# Design review: a helical minibinder against a DUF3598 domain protein

## The starting design and how it sits

The target is a DUF3598 domain-containing protein from Sphingomonadales; the sequence used may be one domain of it.

Target sequence: MGNRAALEAAMPAMMLHEGWWDGWYRHYDADGALIDAHKVKTHCEFPDAGEWHYIQHNWLSWEDGRQATYEFGGRLEGERLFWATDRFSGHGWQTDEDTLMLKLDRLDVPGACYVEMINIAPDGQSRARTWQWFRDGAPWKRTLCDEERIPAP

The binder is a 75-residue helical minibinder.

Starting design: MKKLTLEEFFDITYEIAKREELSDEEYRELALAVANILYKGLGYKGRVKMSKIIFNYNRKFYKDRKFFKKLFKRR

This is the structural model for those sequences.
Amino acid sequence: MGNRAALEAAMPAMMLHEGWWDGWYRHYDADGALIDAHKVKTHCEFPDAGEWHYIQHNWLSWEDGRQATYEFGGRLEGERLFWATDRFSGHGWQTDEDTLMLKLDRLDVPGACYVEMINIAPDGQSRARTWQWFRDGAPWKRTLCDEERIPAP
Amino acid sequence: MKKLTLEEFFDITYEIAKREELSDEEYRELALAVANILYKGLGYKGRVKMSKIIFNYNRKFYKDRKFFKKLFKRR
């Protein structure tokens, strides 16, 4: 079974996210104050073969002109996707036909991790990502990411 | 039938987690499972509100467990 077919069989909810997304990240501190906001363009792809079952590209931009670009891959093991990069590591799973959960450790920020819930709209055209951050076990901050599907550039 | 508010749902979740002596990680997972069930009945404003409630209850649970560990020297 090729990589795409294996992922589709094990995590069909993940396949709903294939394609291109455009949206916003908004980061809030423990008191609910907005501490940062930036745009994101996201590409989710599911290759048929090779090392990865999932590849994600993120393009971030801030109003002040800062930009960042990230690419990372995930490997399917059982019914979970695993990520291991120099910045973060962890895994994701589905809880039902259209909800994803992730738990990731931020290796570039000592003691930091987050748990993310990703919900996709029934028409597949929008998704909402909700992050709860922890540092040294303590709840730290929140992130909300809201994205709309766009055509391939 | 009486419909629970989001806060009442998380109050119940919190009390169960406290009674069962869940770890912080176990509580986080339970809270997310509850949130997932409730999310399907909420719109965008409800999701934003729920995210704040989850954070506040995670913080409450963490503080209460830290206090009890200190008081009782849990193993």

A prediction model supplies every structure and every outcome below; nothing here has been measured in an assay.

The binder lays its second and third helices across a face of target strands, with its third helix also reaching the loops around Ala30 and Gly137. On helix 2, binder Glu25 pairs with target Lys103, Arg28 lies against Phe134 and hydrogen-bonds to the backbone of Gly137, and Leu32 sits on Met101 and Val115. Asn36 hydrogen-bonds to Thr95 and Thr99, while Tyr39 rests on Asn119. Just beyond the helix, Lys40 pairs with Asp96 and Asp98.

On helix 3, binder Arg47 forms a salt bridge with target Asp146 and a hydrogen bond with Thr130. Val48 touches Leu144, Ser51 hydrogen-bonds to Gln132 and Arg142, and Lys52 lies on Arg142. Phe55 fills a patch made by Ala30, Pro139, Trp140, Lys141 and Arg142. Near the helix's end, Asn58, Arg59 and Tyr62 cover Pro139 and its neighbors.

## Leucine for Arg28, alanine for Gly46, lysine for Arg59

This variant puts leucine in place of Arg28, alanine in place of Gly46 and lysine in place of Arg59. It falls far behind the template in the prediction, so the starting design stays. In the template, Arg28 and Arg59 each hydrogen-bond to target backbone, at Gly137 and Ala30 respectively, while Gly46 makes no steady contact. The model cannot place the variant reliably, so its new contacts are unknown. Losing the charged Arg28 may contribute, but the three substitutions cannot be separated.

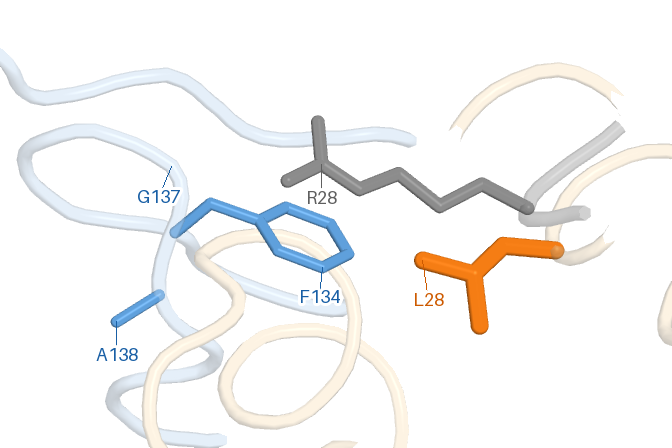
Leucine (orange) in place of Arg28 (gray), laid onto the earlier design's pose, with target residues Phe134, Gly137 and Ala138 in blue. In every panel, a dashed line is a polar contact in that particular model; the text follows the consensus of the predictions, so the two can differ.

## Valine for Tyr62

Here valine takes the place of Tyr62, near the end of helix 3. The predicted loss is large, and the template is unchanged. Tyr62 covers the target's Gly137, Ala138 and Pro139; with valine, the model finds no dependable arrangement of the two chains. A likely reason is size: valine is much smaller than tyrosine and offers less surface to this edge of the target.

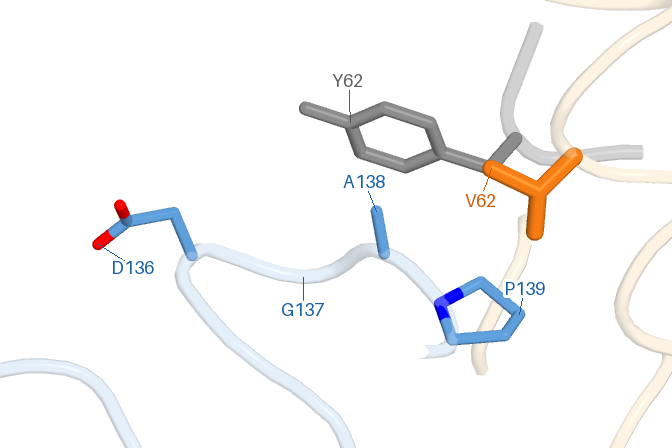
Valine in place of Tyr62, with target residues Asp136, Gly137, Ala138 and Pro139.

## Asparagine for Glu25, serine for Ala35, glycine for Arg47

Three substitutions arrive together: asparagine in place of Glu25, serine in place of Ala35 and glycine in place of Arg47. The variant underperforms the template in silico by a wide margin and is set aside. Glu25 had paired with target Lys103, and Arg47 with target Asp146; Ala35 had only grazed Met117. Neither asparagine nor glycine carries a charge, so both salt bridges must go, which plausibly hurts. The pose is too uncertain to say more, or to divide the blame.

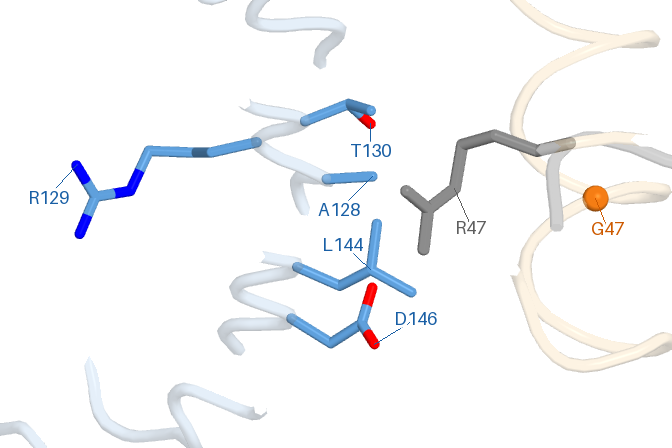
Glycine in place of Arg47, with target residues Ala128, Arg129, Thr130, Leu144 and Asp146.

## Methionine for Arg28, phenylalanine for Leu32, lysine for Ile37

This variant carries methionine in place of Arg28, phenylalanine in place of Leu32 and lysine in place of Ile37. It comes out ahead in the prediction, a plain gain, and becomes the new template with all three substitutions.

Met28 gives up the hydrogen bond to Gly137 but now lies on the target's Val115, Gln132 and Phe134. Phe32 keeps Met101 and Val115 and adds Met117, Thr130 and Gln132. Lys37 makes no steady contact, as Ile37 made none. Nearby, Asn36 gains a hydrogen bond to target Asn119 and Asn58 gains one to Gln132, while Lys40 loses its pairing with Asp96. The broader nonpolar cover over the strands probably helps, though the three changes were not tested apart.

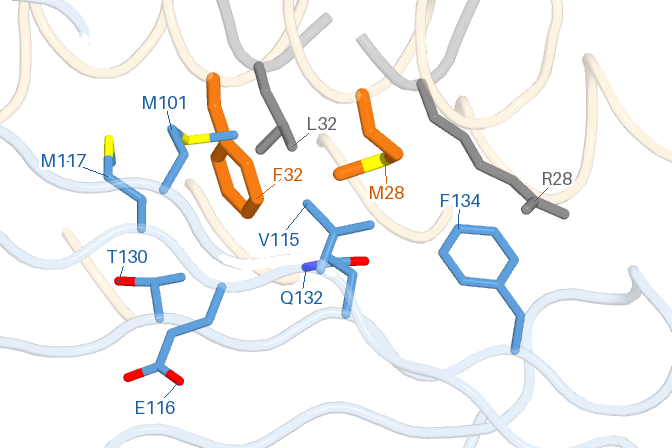
Phenylalanine in place of Leu32 and methionine in place of Arg28, with target residues Met101, Val115, Glu116, Met117, Thr130, Gln132 and Phe134.

## Serine for Phe32

Serine now stands in place of Phe32, alone. The result is a large predicted loss, and the template keeps its phenylalanine. Phe32 had spread over the target's Met101, Val115, Met117, Thr130 and Gln132; serine only grazes Met101 and Met117. Asn36 also loses its hydrogen bond to Asp96 and its contact with Thr99, and Lys40 its salt bridge with Asp98. Serine is small and polar, so it likely leaves this largely nonpolar patch uncovered.

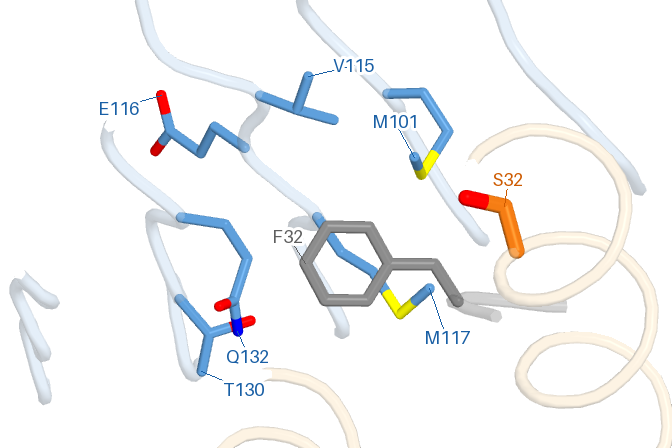
Serine in place of Phe32, with target residues Met101, Val115, Glu116, Met117, Thr130 and Gln132.

## Phenylalanine for Tyr39

Phenylalanine in place of Tyr39 removes a single hydroxyl group. Even so, the variant ranks far behind in the prediction, and the template stands. Tyr39 lies against target Asn119 and Ala128, whereas Phe39 holds no steady contact. Lys40 regains a salt bridge with Asp96, but Asn58 loses its hydrogen bond to Gln132. The lost hydroxyl presumably makes the side chain less suited to polar Asn119, yet the contacts alone do not explain so large a drop.

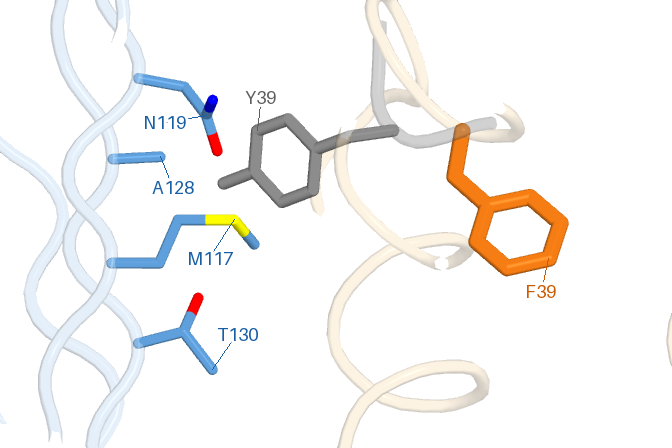
Phenylalanine in place of Tyr39, with target residues Met117, Asn119, Ala128 and Thr130.

## Isoleucine for Met28, tryptophan for Tyr44, alanine for Lys52

The next variant combines isoleucine in place of Met28, tryptophan in place of Tyr44 and alanine in place of Lys52. It underperforms in silico by a large margin, leaving the template as it was.

Ile28 touches the same target residues as Met28: Val115, Gln132 and Phe134. Tyr44 had hydrogen-bonded to target Tyr28 and lain on Asp146; Trp44 loses that bond but covers Arg26, Tyr28, Leu144 and Asp146 less selectively, resting on Arg26, Leu144 and Asp146 only. Ala52 scarcely reaches Arg142, and Ser51 loses its hydrogen bond there. The lost polar contacts may matter, but no single substitution can be held responsible.

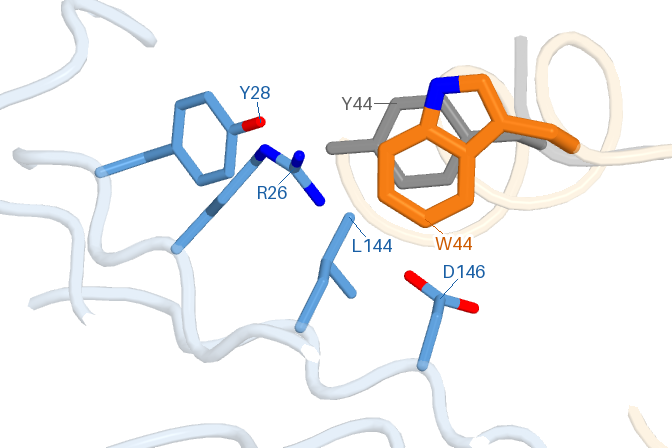
Tryptophan in place of Tyr44, with target residues Arg26, Tyr28, Leu144 and Asp146.

## Serine for Arg47

With serine in place of Arg47, the variant comes out far behind in the prediction, and arginine is retained. Arg47 had lain on target Ala128 and paired with Asp146. Ser47 only skims Ala128 and Thr130. Tyr39 also loses Asn119 and Ala128, and Lys52 loses Arg142, though Lys40 picks up a salt bridge with Glu97. Serine is short and uncharged, so the lost pairing with Asp146 is a reasonable explanation.

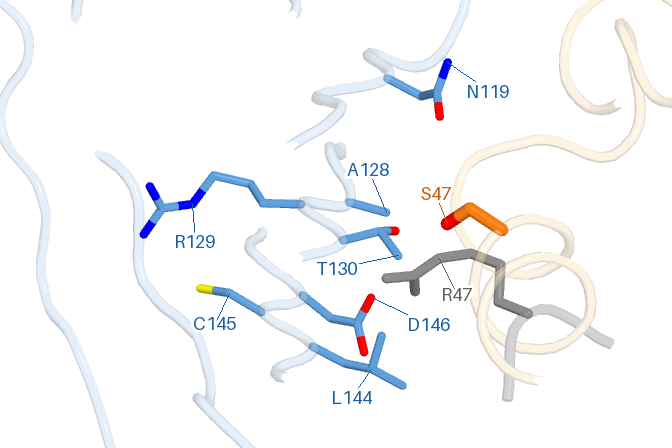
Serine in place of Arg47, with target residues Asn119, Ala128, Arg129, Thr130, Leu144, Cys145 and Asp146.

## Arginine for Phe55

Arginine replaces Phe55 in the middle of helix 3. This brings a large predicted loss, and the template does not change. Phe55 had filled the patch formed by target Ala30, Pro139, Trp140, Lys141 and Arg142; the arginine variant has no pose that can be trusted. A positive charge next to the target's own Lys141 and Arg142 is probably unwelcome, where an uncharged aromatic ring was tolerated.

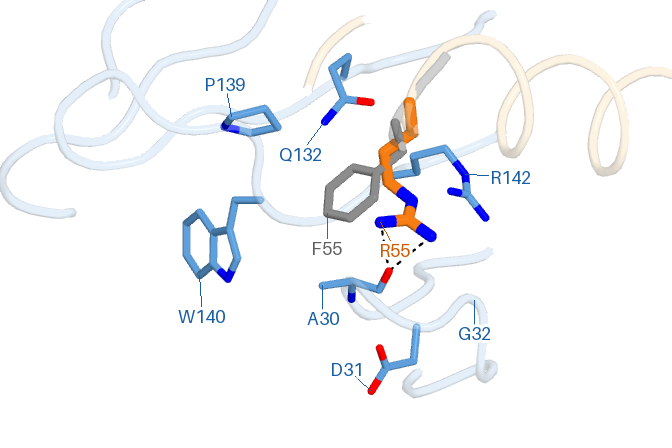
Arginine in place of Phe55, with target residues Ala30, Asp31, Gly32, Gln132, Pro139, Trp140 and Arg142.

## Glutamine for Lys52

Glutamine in place of Lys52 outperforms the template in silico, a plain gain, and is carried forward. Lys52 had merely lain on target Arg142. Gln52 keeps that contact, adds a hydrogen bond to Arg142, and forms others to the backbone of Ala30 and Gly32. Glutamine is neutral, so it likely sits more comfortably beside a positive arginine than lysine does. The shifts elsewhere are small: Arg47 gains Leu144, Val48 loses it, and Tyr39 loses Ala128.

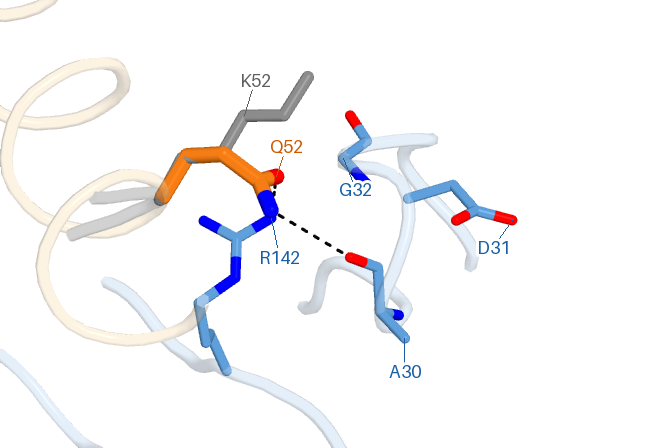
Glutamine in place of Lys52, with target residues Ala30, Asp31, Gly32 and Arg142.

## Tryptophan for Gln52

At the same position, tryptophan now replaces Gln52. The variant falls far behind in the prediction, so glutamine remains in the template. Gln52 links the target's Ala30, Gly32 and Arg142 through hydrogen bonds. The model gives no trustworthy placement for the tryptophan variant. Tryptophan is bulky and mostly nonpolar, which may make it a poor substitute for a compact polar side chain here.

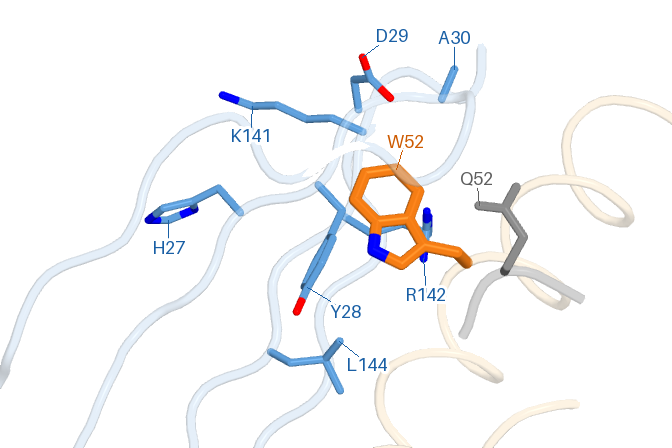
Tryptophan in place of Gln52, laid onto the earlier design's pose, with target residues His27, Tyr28, Asp29, Ala30, Lys141, Arg142 and Leu144.

## Asparagine for Ser51

Asparagine in place of Ser51 draws level with the template in the prediction; the template is kept. Both residues hydrogen-bond to target Gln132 through backbone and side chain alike. Asn51 loses Ser51's hydrogen bond to Arg142 but rests on Thr130, Arg142 and Leu144, and adds a hydrogen bond to the backbone of Trp131. The gains and losses seem to offset each other, as may be expected when one small polar residue replaces another.

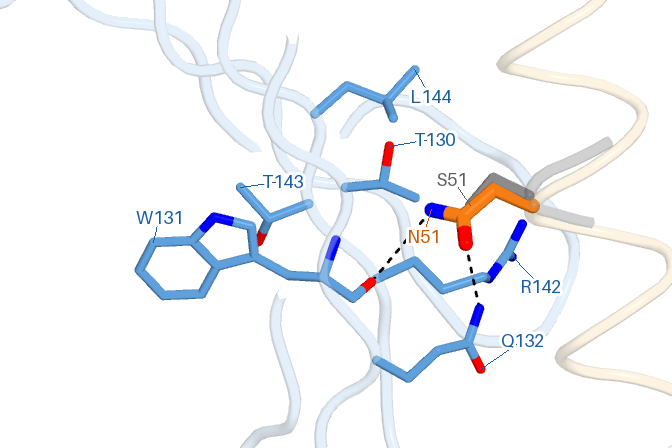
Asparagine in place of Ser51, with target residues Thr130, Trp131, Gln132, Arg142, Thr143 and Leu144.

## Glutamate for Met28, tyrosine for Ser51, phenylalanine for Tyr62

This variant has glutamate in place of Met28, tyrosine in place of Ser51 and phenylalanine in place of Tyr62. The predicted loss is large, and none of the three enters the template. Met28 had covered target Val115, Gln132 and Phe134, Ser51 had bonded to Gln132 and Arg142, and Tyr62 had covered Gly137, Ala138 and Pro139. No reliable pose shows what replaces them. A charged glutamate against nonpolar Val115 and Phe134 is one plausible problem, but the substitutions remain entangled.

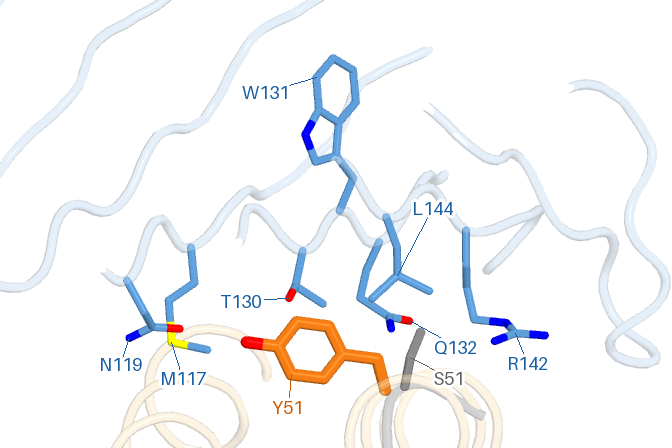
Tyrosine in place of Ser51, laid onto the earlier design's pose, with target residues Met117, Asn119, Thr130, Trp131, Gln132, Arg142 and Leu144.

## Arginine for Tyr62

Arginine in place of Tyr62 leaves the prediction about where it was, and the template keeps tyrosine. Arg62 trades contact with target Gly137 and Ala138 for contact with Phe134, stays on Pro139, and hydrogen-bonds to the backbone of Gly137. Asn58 loses its hydrogen bond to Gln132 but touches Phe134. Arginine is long as well as polar, which may be how it makes up for the missing ring.

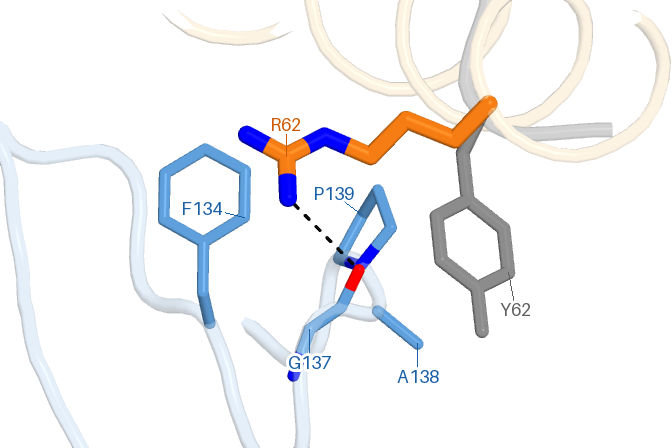
Arginine in place of Tyr62, with target residues Phe134, Gly137, Ala138 and Pro139.

## Glutamine for Arg47

Glutamine in place of Arg47 produces a large loss in the prediction, and the template holds. Arg47 had touched target Ala128 and Leu144 and paired with Asp146; Gln47 makes only marginal contact with Ala128 and Asp146. Glutamine is polar and fairly long but uncharged, so the missing positive charge is the likeliest cause.

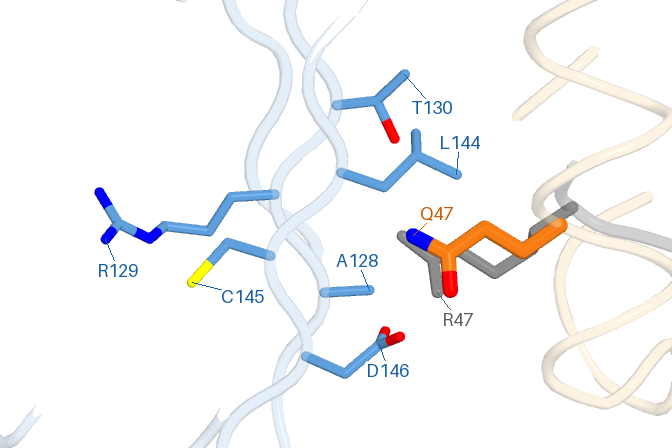
Glutamine in place of Arg47, with target residues Ala128, Arg129, Thr130, Leu144, Cys145 and Asp146.

## Arginine for Asn58

With arginine in place of Asn58, the variant comes out plainly behind in the prediction and is not adopted. Yet Arg58 keeps Asn58's hydrogen bond to target Gln132 and its contact with Pro139, while adding Phe134 and a hydrogen bond to the backbone of Trp133. Ile54 does lose its contact with Gln132. The listed contacts do not account for the decline; more contact is simply not rewarded here.

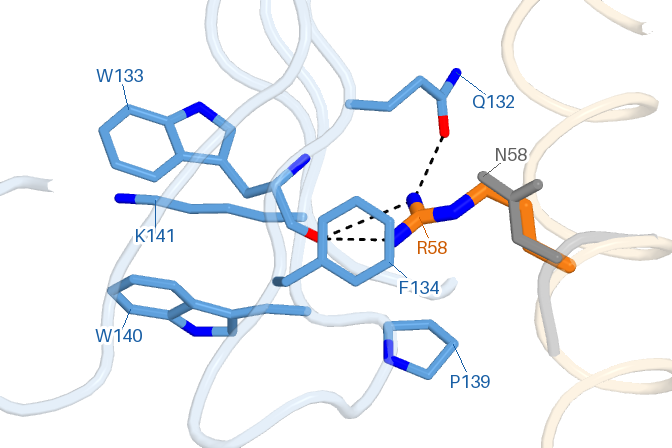
Arginine in place of Asn58, with target residues Gln132, Trp133, Phe134, Pro139, Trp140 and Lys141.

## Aspartate for Val48

Aspartate in place of Val48 gives a plain predicted gain and joins the template. Val48 had rested on target Tyr28. Asp48 instead forms a salt bridge with Arg142, hydrogen-bonds to it through its backbone, and touches Leu144. Ser51 exchanges its hydrogen bond to Arg142 for simple contact, and Phe55 lets go of that residue. The opposite charges of Asp48 and Arg142 probably favor the change.

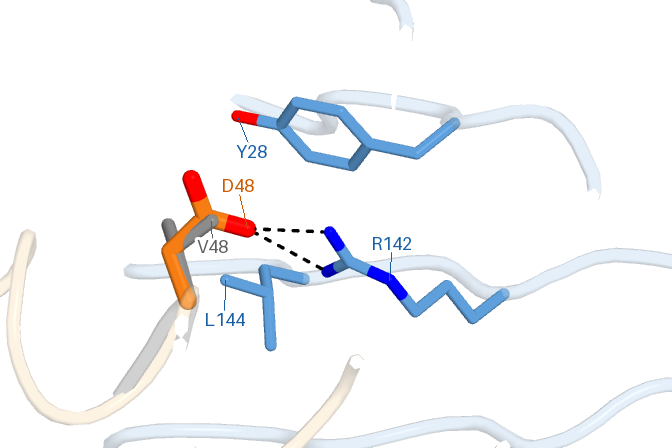
Aspartate in place of Val48, with target residues Tyr28, Arg142 and Leu144.

## Alanine for Asn58

Alanine in place of Asn58 leaves the variant far behind in the prediction, and asparagine stays. Ala58 still touches target Pro139 but cannot hydrogen-bond to Gln132 through its side chain. Ile54 again loses Gln132, even as Lys40 gains salt bridges with Asp96 and Asp98. The lost polar group may contribute, though the Arg62 variant also lacked the Asn58 bond and paid no clear price.

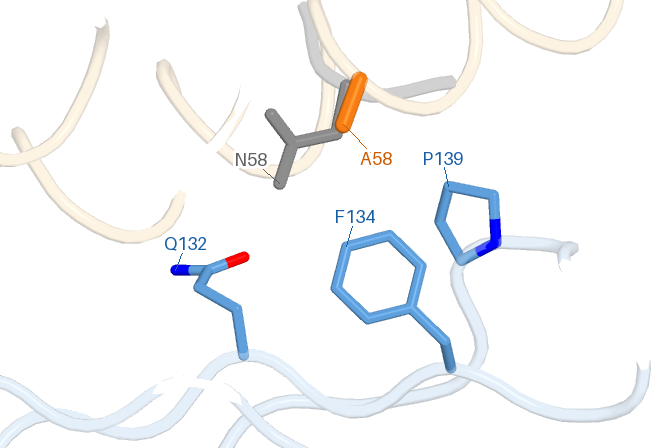
Alanine in place of Asn58, with target residues Gln132, Phe134 and Pro139.

## The resulting design

The best design is the template with aspartate at position 48. Relative to the start, it also carries Met28, Phe32, Lys37 and Gln52. It outperforms the starting design in silico by a large margin, and the model is confident of its interface.

Final design: MKKLTLEEFFDITYEIAKREELSDEEYMELAFAVANKLYKGLGYKGRDKMSQIIFNYNRKFYKDRKFFKKLFKRR

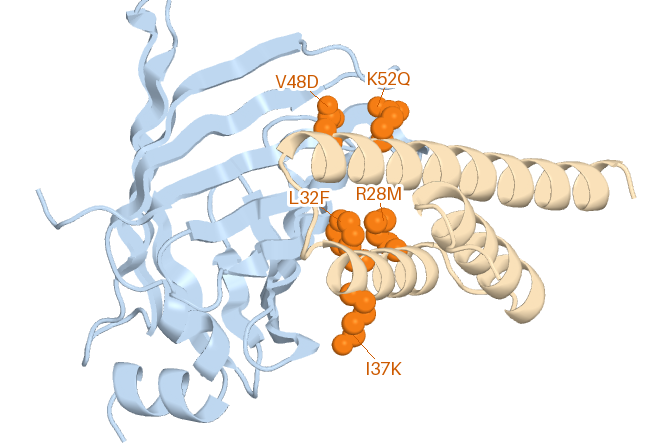
The whole final complex, with the target in pale blue, the binder in pale orange, and the side chains that differ from the start as orange spheres.

## What this target wants from a binder

The predictions favor a nonpolar helix 2 face over the target's strands. Position 32 wants a large aromatic side chain against Met101, Val115 and Met117, and serine there is costly. Methionine at 28 belongs to a successful combination, but its own share is unproven, as is any effect of Lys37. Tyrosine at 39 is favored over phenylalanine, for reasons the contacts only partly show.

Helix 3 calls for charges matched to the target. Position 47 favors arginine facing Asp146; neutral serine and glutamine both fare far worse. Position 48 favors aspartate facing Arg142. Position 52 favors glutamine, which reaches Arg142 and the loop at Ala30 and Gly32, over lysine or bulky tryptophan. Position 51 accepts serine or asparagine.

Toward the end of that helix, phenylalanine at 55 suits the patch around Pro139 and Trp140, and arginine there is best avoided. Asparagine is favored at 58 over both alanine and arginine. Position 62 accepts tyrosine or arginine but not small valine. Glu25, Tyr44 and Arg59 make sensible contacts, but they were changed only alongside other residues, so keeping them is a cautious choice rather than an established need.